# Minibinder variants against 2-oxoacid ferredoxin oxidoreductase

Target sequence: MGVSEVPKVFTPQTPIWCPGCGDFGVLAALKKALNDLKIPPHETILVGGIGCSGHIHNDLLVYGYHSLHGRLLPTAIGIKLANPRLTVIAAGGDGDGYAIGGNHFLHALRRNPSIVYLVMNNGTYGLTKGQPSPTAQIGFEGTKEIPFEPILTALSIRSTTFVARGFSGNQVQLQFLIKEAIQHANAGKGFAFLDVLSPCVTYNDTYAEWRKSTVDMNADKSFDPTNRALVFERVLNTLQEGKIPTGLLYKGESPSFESMQLKDPASPIATQDLTPAGKIEEFKKLIARYR

Starting binder: GKFDMVIVVIELDKDDLDDDIDVEDTVKFPNGKKVTVKVHIDKDGNVTVKIGNTEIPAKVAAFKDDDFDFLVVIIFEVEDDS

Modelled complex:
Amino acid sequence: MGVSEVPKVFTPQTPIWCPGCGDFGVLAALKKALNDLKIPPHETILVGGIGCSGHIHNDLLVYGYHSLHGRLLPTAIGIKLANPRLTVIAAGGDGDGYAIGGNHFLHALRRNPSIVYLVMNNGTYGLTKGQPSPTAQIGFEGTKEIPFEPILTALSIRSTTFVARGFSGNQVQLQFLIKEAIQHANAGKGFAFLDVLSPCVTYNDTYAEWRKSTVDMNADKSFDPTNRALVFERVLNTLQEGKIPTGLLYKGESPSFESMQLKDPASPIATQDLTPAGKIEEFKKLIARYR
Amino acid sequence: GKFDMVIVVIELDKDDLDDDIDVEDTVKFPNGKKVTVKVHIDKDGNVTVKIGNTEIPAKVAAFKDDDFDFLVVIIFEVEDDS
């Protein structure tokens, strides 16, 4: 059998976002990455969170899930556990992922499931000028509190294996980072966390500011993304200088969640004739205990 | 046969076990087709999967979480119209 032809991923309709929204850049880079990697649409799962950024799952001809309870990451993890051969991408906004869903984010880092997590980060809650969001940049005028920094938070979790930050205004870098994230997860290496600066031109147009303040850390030969302590120091110092580090920031090794949960990831549960009596019996025992 | 695999995931904690659980989930297929699935888990842990009013045979697996959460994974097939 020679090289098989892989169908391309398409966008079936105009996305619902406002013109100029950074989420169009994320969609374009994601589509490009999937097509460059020749990942077929029928092996691709895109799970969307709540809100406008979560609608991205409707904008590609792949398997699309809308999270029923706003539980984006548990859904994506469960799908990966069912069939580790799938490309599973969870995508949502920073308000979902870092504020309301922050517990799921920390647990996903700790579990290290082999999924891609794309956060479309606009750093604001819309109309409120000067009011900090959970991810407002360090030194953003009007803030009285140091904002939540997801990169440093991820680095503090020992099982973290992949941390990156992109910018929808830098398509070449963003496409590279998305490809690296997908390849990391598809190799079974664990949770590929990619925070993407995605300006919301309607409420807070940060394109010009972020073009000036973003710094590609991978352009600096002294930056070693495999050295967690160095990365932490360099990210912190860059932020303190009023700049935003971007690039592939950290790459490490830790067992994947699925490798610890599954006896044979090469024989997916979804393709087996399962009688999960042991796991079902544990579930039934748990329910009986609390009833 | 020509079937599409559907996977529905439910995260449960101990507080969720007080009542029957009803979950509705919508899956979009690569051809743009959407299927809405209803999952019912009764107090005894019996799982029922329906599309419309039709019950669908399903496989069920559960994975333990450190904090007493279970990921309940429900796997079934939907006939491909193409």

Every structure here is a prediction, and every statement about binding is inferred from those predictions, not measured.

## Asp13→Glu + Lys59→Asn + Ala62→Phe + Asp69→Gly

The modelled interface improves over the starting binder, and this variant becomes the baseline. On the binder's strand 6, Ala62 reaches only target Phe283, whereas the larger Phe62 also covers Glu282 and Leu286. Asn59 stays against target Leu274 but lacks the lysine's hydrogen bond to the Gln272 backbone. Binder loop positions 13 and 69 make no stable contact before or after. The added aromatic packing is a plausible cause, though no mutation is tested alone.

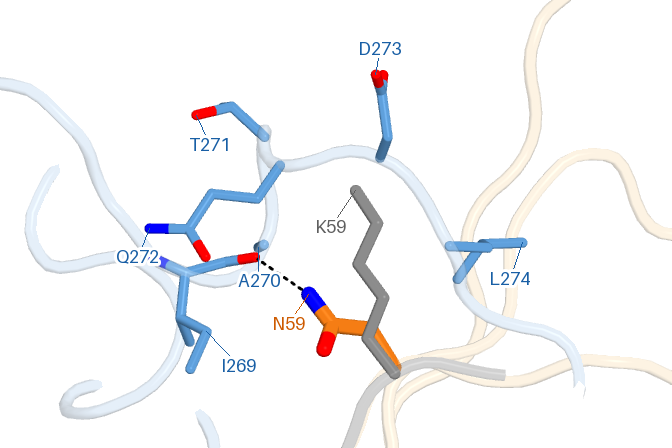
Lys59→Asn beside target Ile269, Gln272 and Leu274, with the old side chain in gray, the new one in orange and target residues in blue. Each close-up shows one of several predicted models, with close polar atoms joined by dashes; a bond that most other predictions lack is treated as absent in the text.

## Lys64→Pro

With this mutation, the modelled interface deteriorates. The strand 6 lysine's backbone hydrogen bond to target Gln261 gives way to proline packing on Leu286, and the binder shifts. Proline has no amide hydrogen and restricts the backbone, which probably suits this strand poorly.

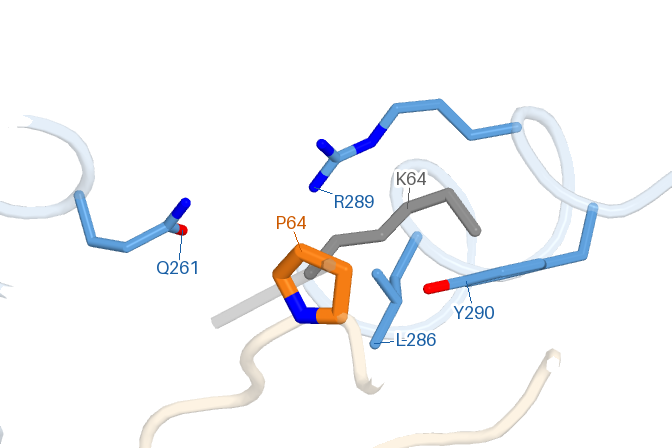
Lys64→Pro with target Gln261, Leu286, Arg289 and Tyr290.

## Lys14→Glu

The modelled interface deteriorates sharply. Like the lysine, Glu14 in the binder's helix lies against target Tyr290, and it even adds a hydrogen bond to it. Elsewhere, binder Val9 loses its backbone bond to target Arg71, and binder Glu11 switches its salt bridge from Arg111 to Arg71. The local contacts do not explain the drop, although the charge reversal may matter.

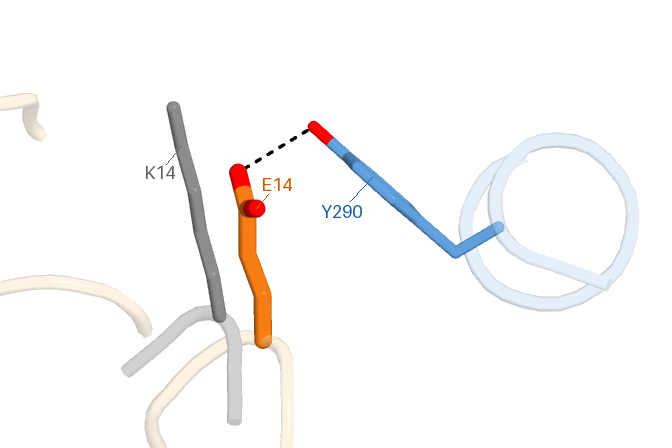
Lys14→Glu next to target Tyr290.

## Phe63→Val + Lys64→Pro

This pair makes the modelled interface deteriorate severely. Binder Phe63 on strand 6 spans target Leu81 and Leu262, but valine reaches only Leu81. Pro64 again gives up the bond to target Gln261, this time resting on Arg289 in a shifted pose. The proline alone is less damaging, suggesting that removing the ring carries its own cost.

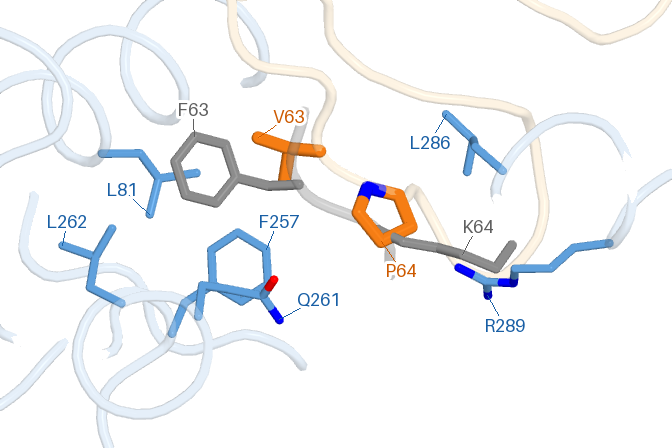
Phe63→Val + Lys64→Pro among target Leu81, Gln261, Leu262 and Arg289.

## Leu17→Met + Pro30→Tyr + Asn31→Ile + Phe70→Asn

A large deterioration of the modelled interface follows. Binder Met17 and Tyr30 keep their predecessors' partners, and Ile31 only grazes target Leu61. The main change is on strand 7, where Phe70 lies against target Pro74, Ile77, Leu81, Arg111 and Phe257, while Asn70 meets only Leu286. Vacating that largely hydrophobic patch is the likeliest cause, though it is not isolated.

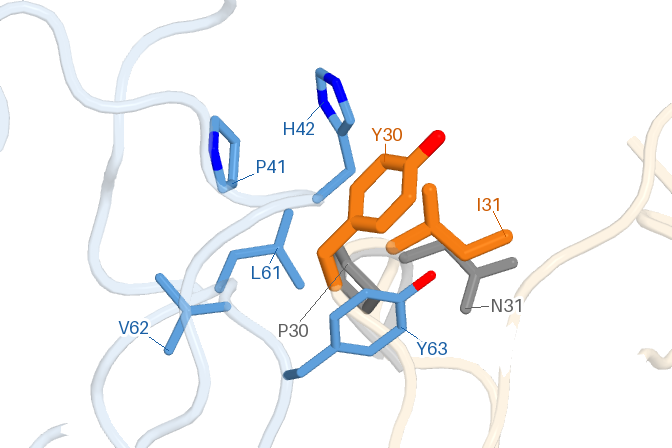
Pro30→Tyr + Asn31→Ile near target Pro41, His42, Leu61, Val62 and Tyr63.

## Val9→Ala + Lys14→Val

Here the modelled interface deteriorates markedly. Ala9 on binder strand 2 retains the backbone bond to target Arg71 and the packing on Thr75 and Gly78, but with less bulk. Val14 hardly reaches target Tyr290, which the lysine lies against. Either shortened side chain could be responsible.

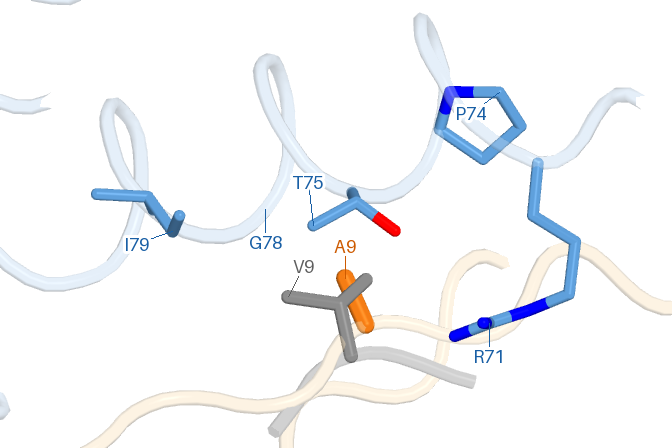
Val9→Ala facing target Arg71, Thr75, Gly78 and Ile79.

## Phe68→Glu

The variant's modelled interface deteriorates. Phe68, in a binder loop, only brushes target Arg111, and the glutamate finds no stable partner. Binder Glu11 also loses its bonds to target His104 and Arg111, so the effect may be indirect.

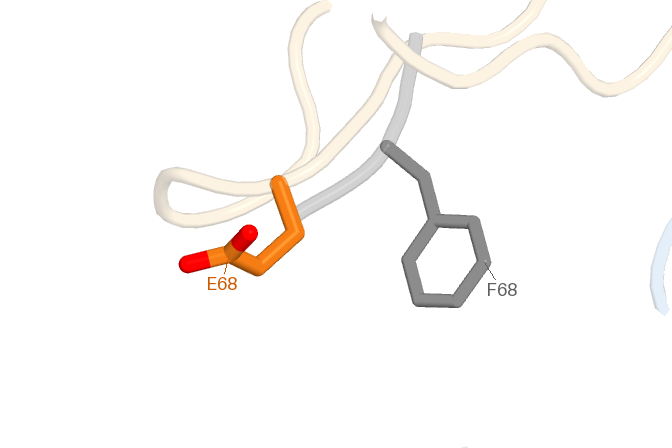
Phe68→Glu, with the old binder laid onto the new pose and no target residue close enough to draw.

## Leu17→Arg + Pro57→Leu + Phe63→Tyr + Asp67→Glu

Together these cause the modelled interface to deteriorate. Helix residue Leu17 sits on target Leu286, Ile287 and Tyr290, whereas arginine bonds to the Tyr290 backbone and leans on Arg291. Binder Tyr63 keeps the phenylalanine's partners, Leu57 remains marginal, and Glu67 gains a salt bridge to target Arg110. The new polar contacts may not repay the lost hydrophobic packing.

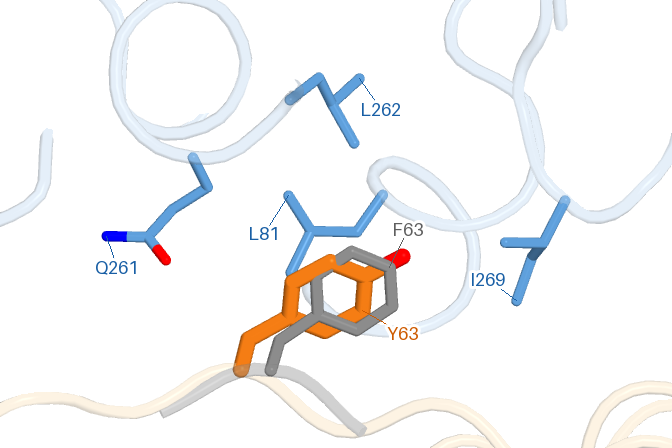
Phe63→Tyr with target Leu81, Gln261, Leu262 and Ile269.

## Gly45→Val

The modelled interface deteriorates substantially. Gly45 on binder strand 5 sits just within reach of target Phe283 and Ile287. Valine packs on Phe283, but the pose shifts and binder Leu12 loses that same ring. There is probably too little room here for a branched side chain.

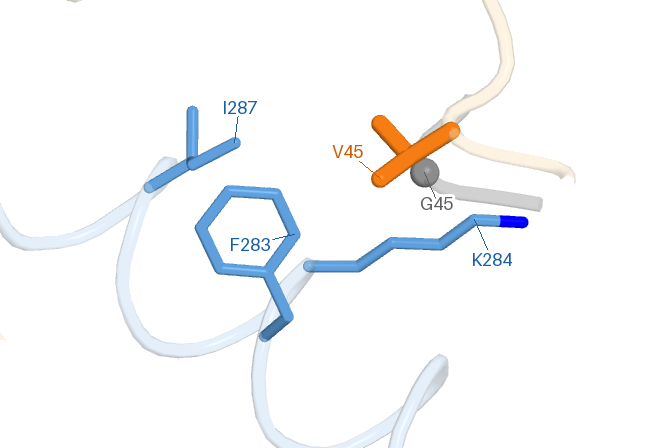
Gly45→Val against target Phe283, Lys284 and Ile287.

## Glu11→Lys + Val27→Ala + Phe29→Tyr + Ile74→Tyr

The modelled interface deteriorates so far that the binder cannot be placed reliably. In the baseline, binder Glu11 bonds to target His104 and Arg111, Val27 and Phe29 rest on target Tyr65 and Tyr63, and Ile74 fits against target Ala82, Ile269 and Ala270. Charge repulsion at position 11 or crowding at 74 could contribute, but neither can be confirmed.

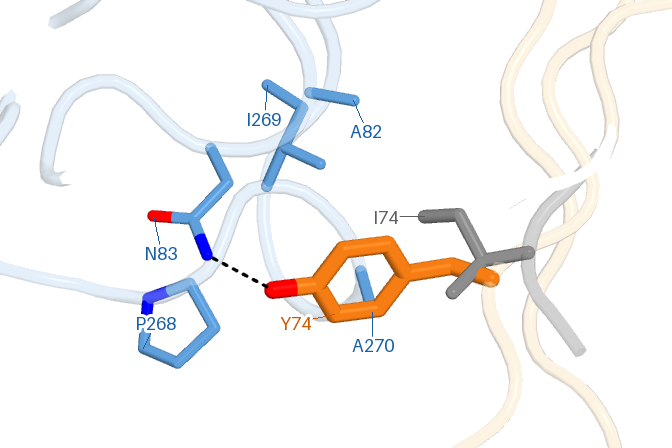
Ile74→Tyr near target Ala82, Ile269 and Ala270.

## Phe29→Leu

This mutation improves the modelled interface and is carried into the baseline. Both side chains pack from binder strand 3 onto target Tyr63. Elsewhere, binder Met5, Val9 and Asn46 gain packing on target Ala270, Ile79 and Ile280, respectively. The smaller leucine may let the binder settle differently. The gain comes despite losing the bonds from binder Glu11 to target Arg111 and from Lys64 to Gln261, so neither appears essential.

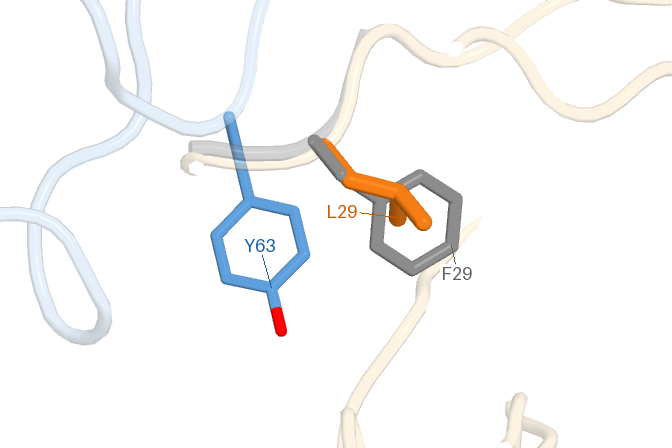
Phe29→Leu on target Tyr63.

## Lys28→Ile + Phe62→Arg

The result is a steep deterioration of the modelled interface. Ile28 on strand 3 keeps the backbone pairing with target Gly64 and adds packing on His57, but cannot make the lysine's hydrogen bonds to the Leu60 and Val62 backbone. Binder Arg62 holds target Phe283 yet loses Lys279, whose charge it shares. Both changes plausibly hurt.

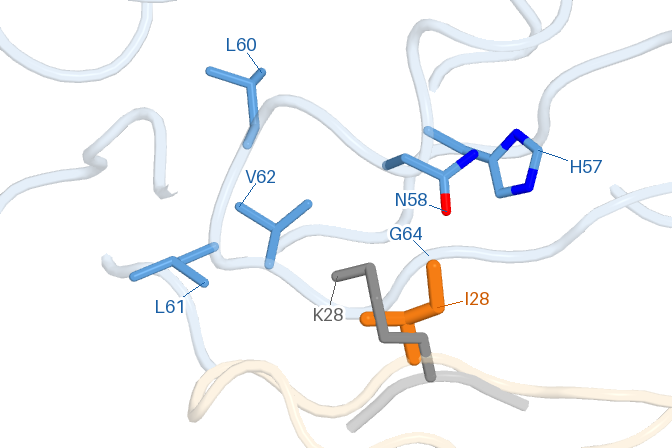
Lys28→Ile among target His57, Asn58, Leu60, Val62 and Gly64.

## Val27→Trp + Lys28→His + Phe63→Ala + Asp67→His

The modelled interface deteriorates drastically, leaving no dependable pose. The variant removes the binder's Lys28 amine, its Phe63 ring and the Asp67 carboxylate, which in this baseline pairs with target Arg110 and Arg111. It also puts a bulky tryptophan where valine meets target Tyr65. The individual effects cannot be separated.

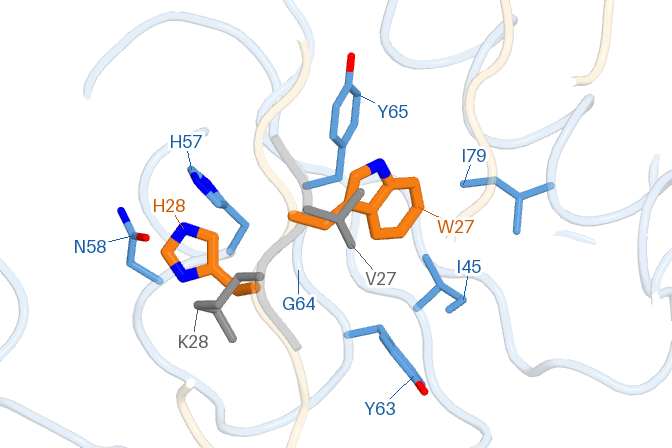
Val27→Trp + Lys28→His near target Asn58, Tyr63, Gly64 and Tyr65.

## Phe63→Val

On its own, this mutation makes the modelled interface deteriorate. Valine again keeps target Leu81 and loses Leu262, while binder Asn59 loses its bonds to the target backbone at Asp273 and Thr275. The site seems to need a side chain long enough to bridge both leucines.

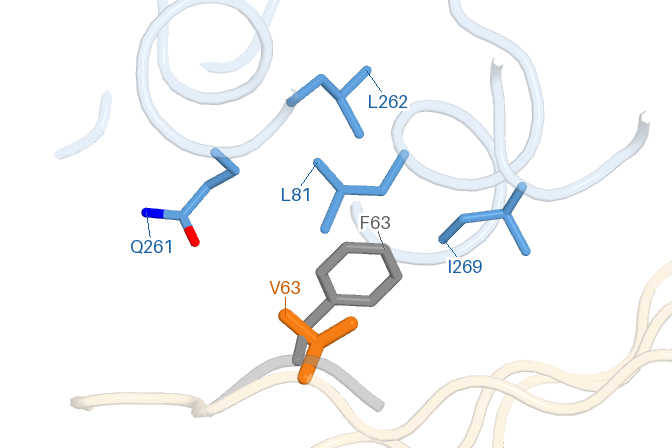
Phe63→Val with target Leu81, Gln261, Leu262 and Ile269.

## Asp4→Ala

The modelled interface is essentially unchanged, and the baseline keeps Asp4. In this binder loop, aspartate only skims target Tyr63 and Ala270, and alanine skims Tyr63. The carboxylate appears to contribute little.

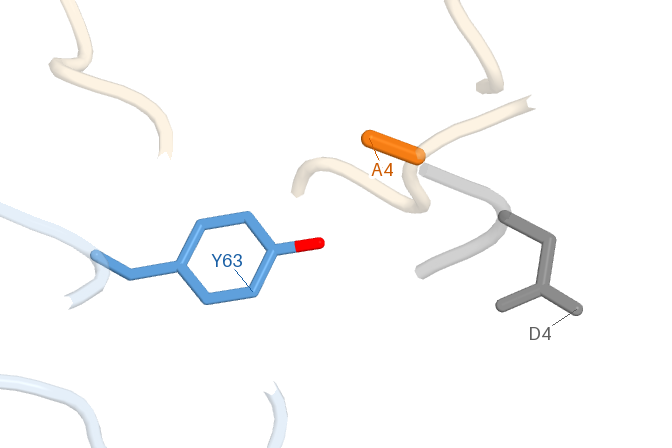
Asp4→Ala beside target Tyr63.

## Asp25→Glu + Ile75→Lys

With this pair the modelled interface improves, giving a new baseline. Asp25 on binder strand 3 has no stable partner, but the longer glutamate forms a salt bridge with target Arg71. On strand 7, Lys75 gives up isoleucine's contact with target Ala82, keeps the packing on Ile269 and Ala270, and hydrogen-bonds to the Ala270 backbone. Either new polar contact could account for the gain.

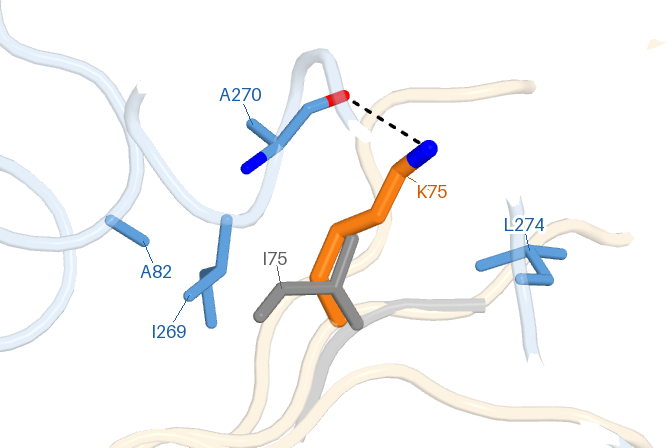
Ile75→Lys with target Ala82, Ile269, Ala270 and Leu274.

## Lys14→Glu + Phe63→Val

The modelled interface deteriorates strongly. Binder Glu14 now scarcely meets target Tyr290, and Val63 keeps Leu81 while losing Gln261 and Leu262. Each mutation is also unfavorable alone on an earlier baseline, so both probably contribute.

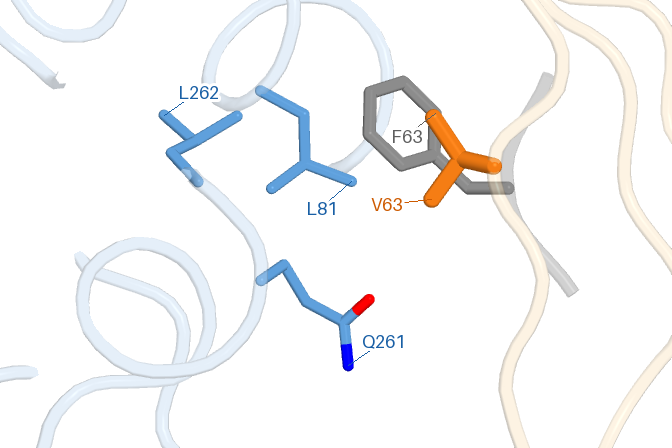
Phe63→Val beside target Leu81, Gln261 and Leu262.

## Final design and target preferences

The best design carries Asp13→Glu + Asp25→Glu + Phe29→Leu + Lys59→Asn + Ala62→Phe + Asp69→Gly + Ile75→Lys. Its modelled interface is much improved over the start and is predicted with confidence.

Final binder: GKFDMVIVVIELEKDDLDDDIDVEETVKLPNGKKVTVKVHIDKDGNVTVKIGNTEIPANVAFFKDDDFGFLVVIKFEVEDDS

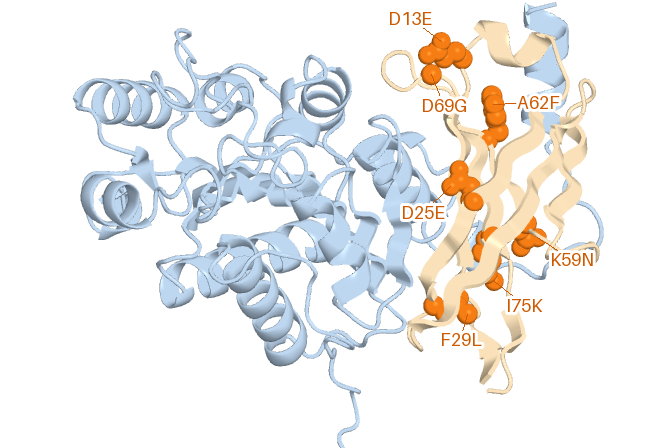
The final complex, with the target in pale blue, the binder in pale orange and side chains that differ from the start as orange spheres.

The predictions favor a binder that pairs with the target's strand and covers its hydrophobic helix surfaces. Binder Met5, Ile7 and Lys28 make backbone hydrogen bonds to target Tyr63, Tyr65 and Gly64, respectively, and leucine at 29 suits Tyr63 better than phenylalanine does. Binder Phe63 bridges target Leu81 and Leu262, and Phe68 lies against Pro74 and Ile77. Phe62, adopted as part of a group, covers target Phe283 and Leu286.

Around this packing, the favored designs place acidic binder residues at 25, 65 and 67, facing target Arg71, Arg111 and Arg110. Binder Lys28, Asn59 and Lys75 hydrogen-bond to the target backbone, and Lys14 rests on target Tyr290.

The predictions disfavor valine at binder positions 45 and 63, proline at 64, and glutamate at 14 or 68. Variants that put polar residues in place of Leu17, Phe62 or Phe70 also fare worse, although those mutations appear only in combinations. An added contact is not enough if the binder gives up its fit elsewhere.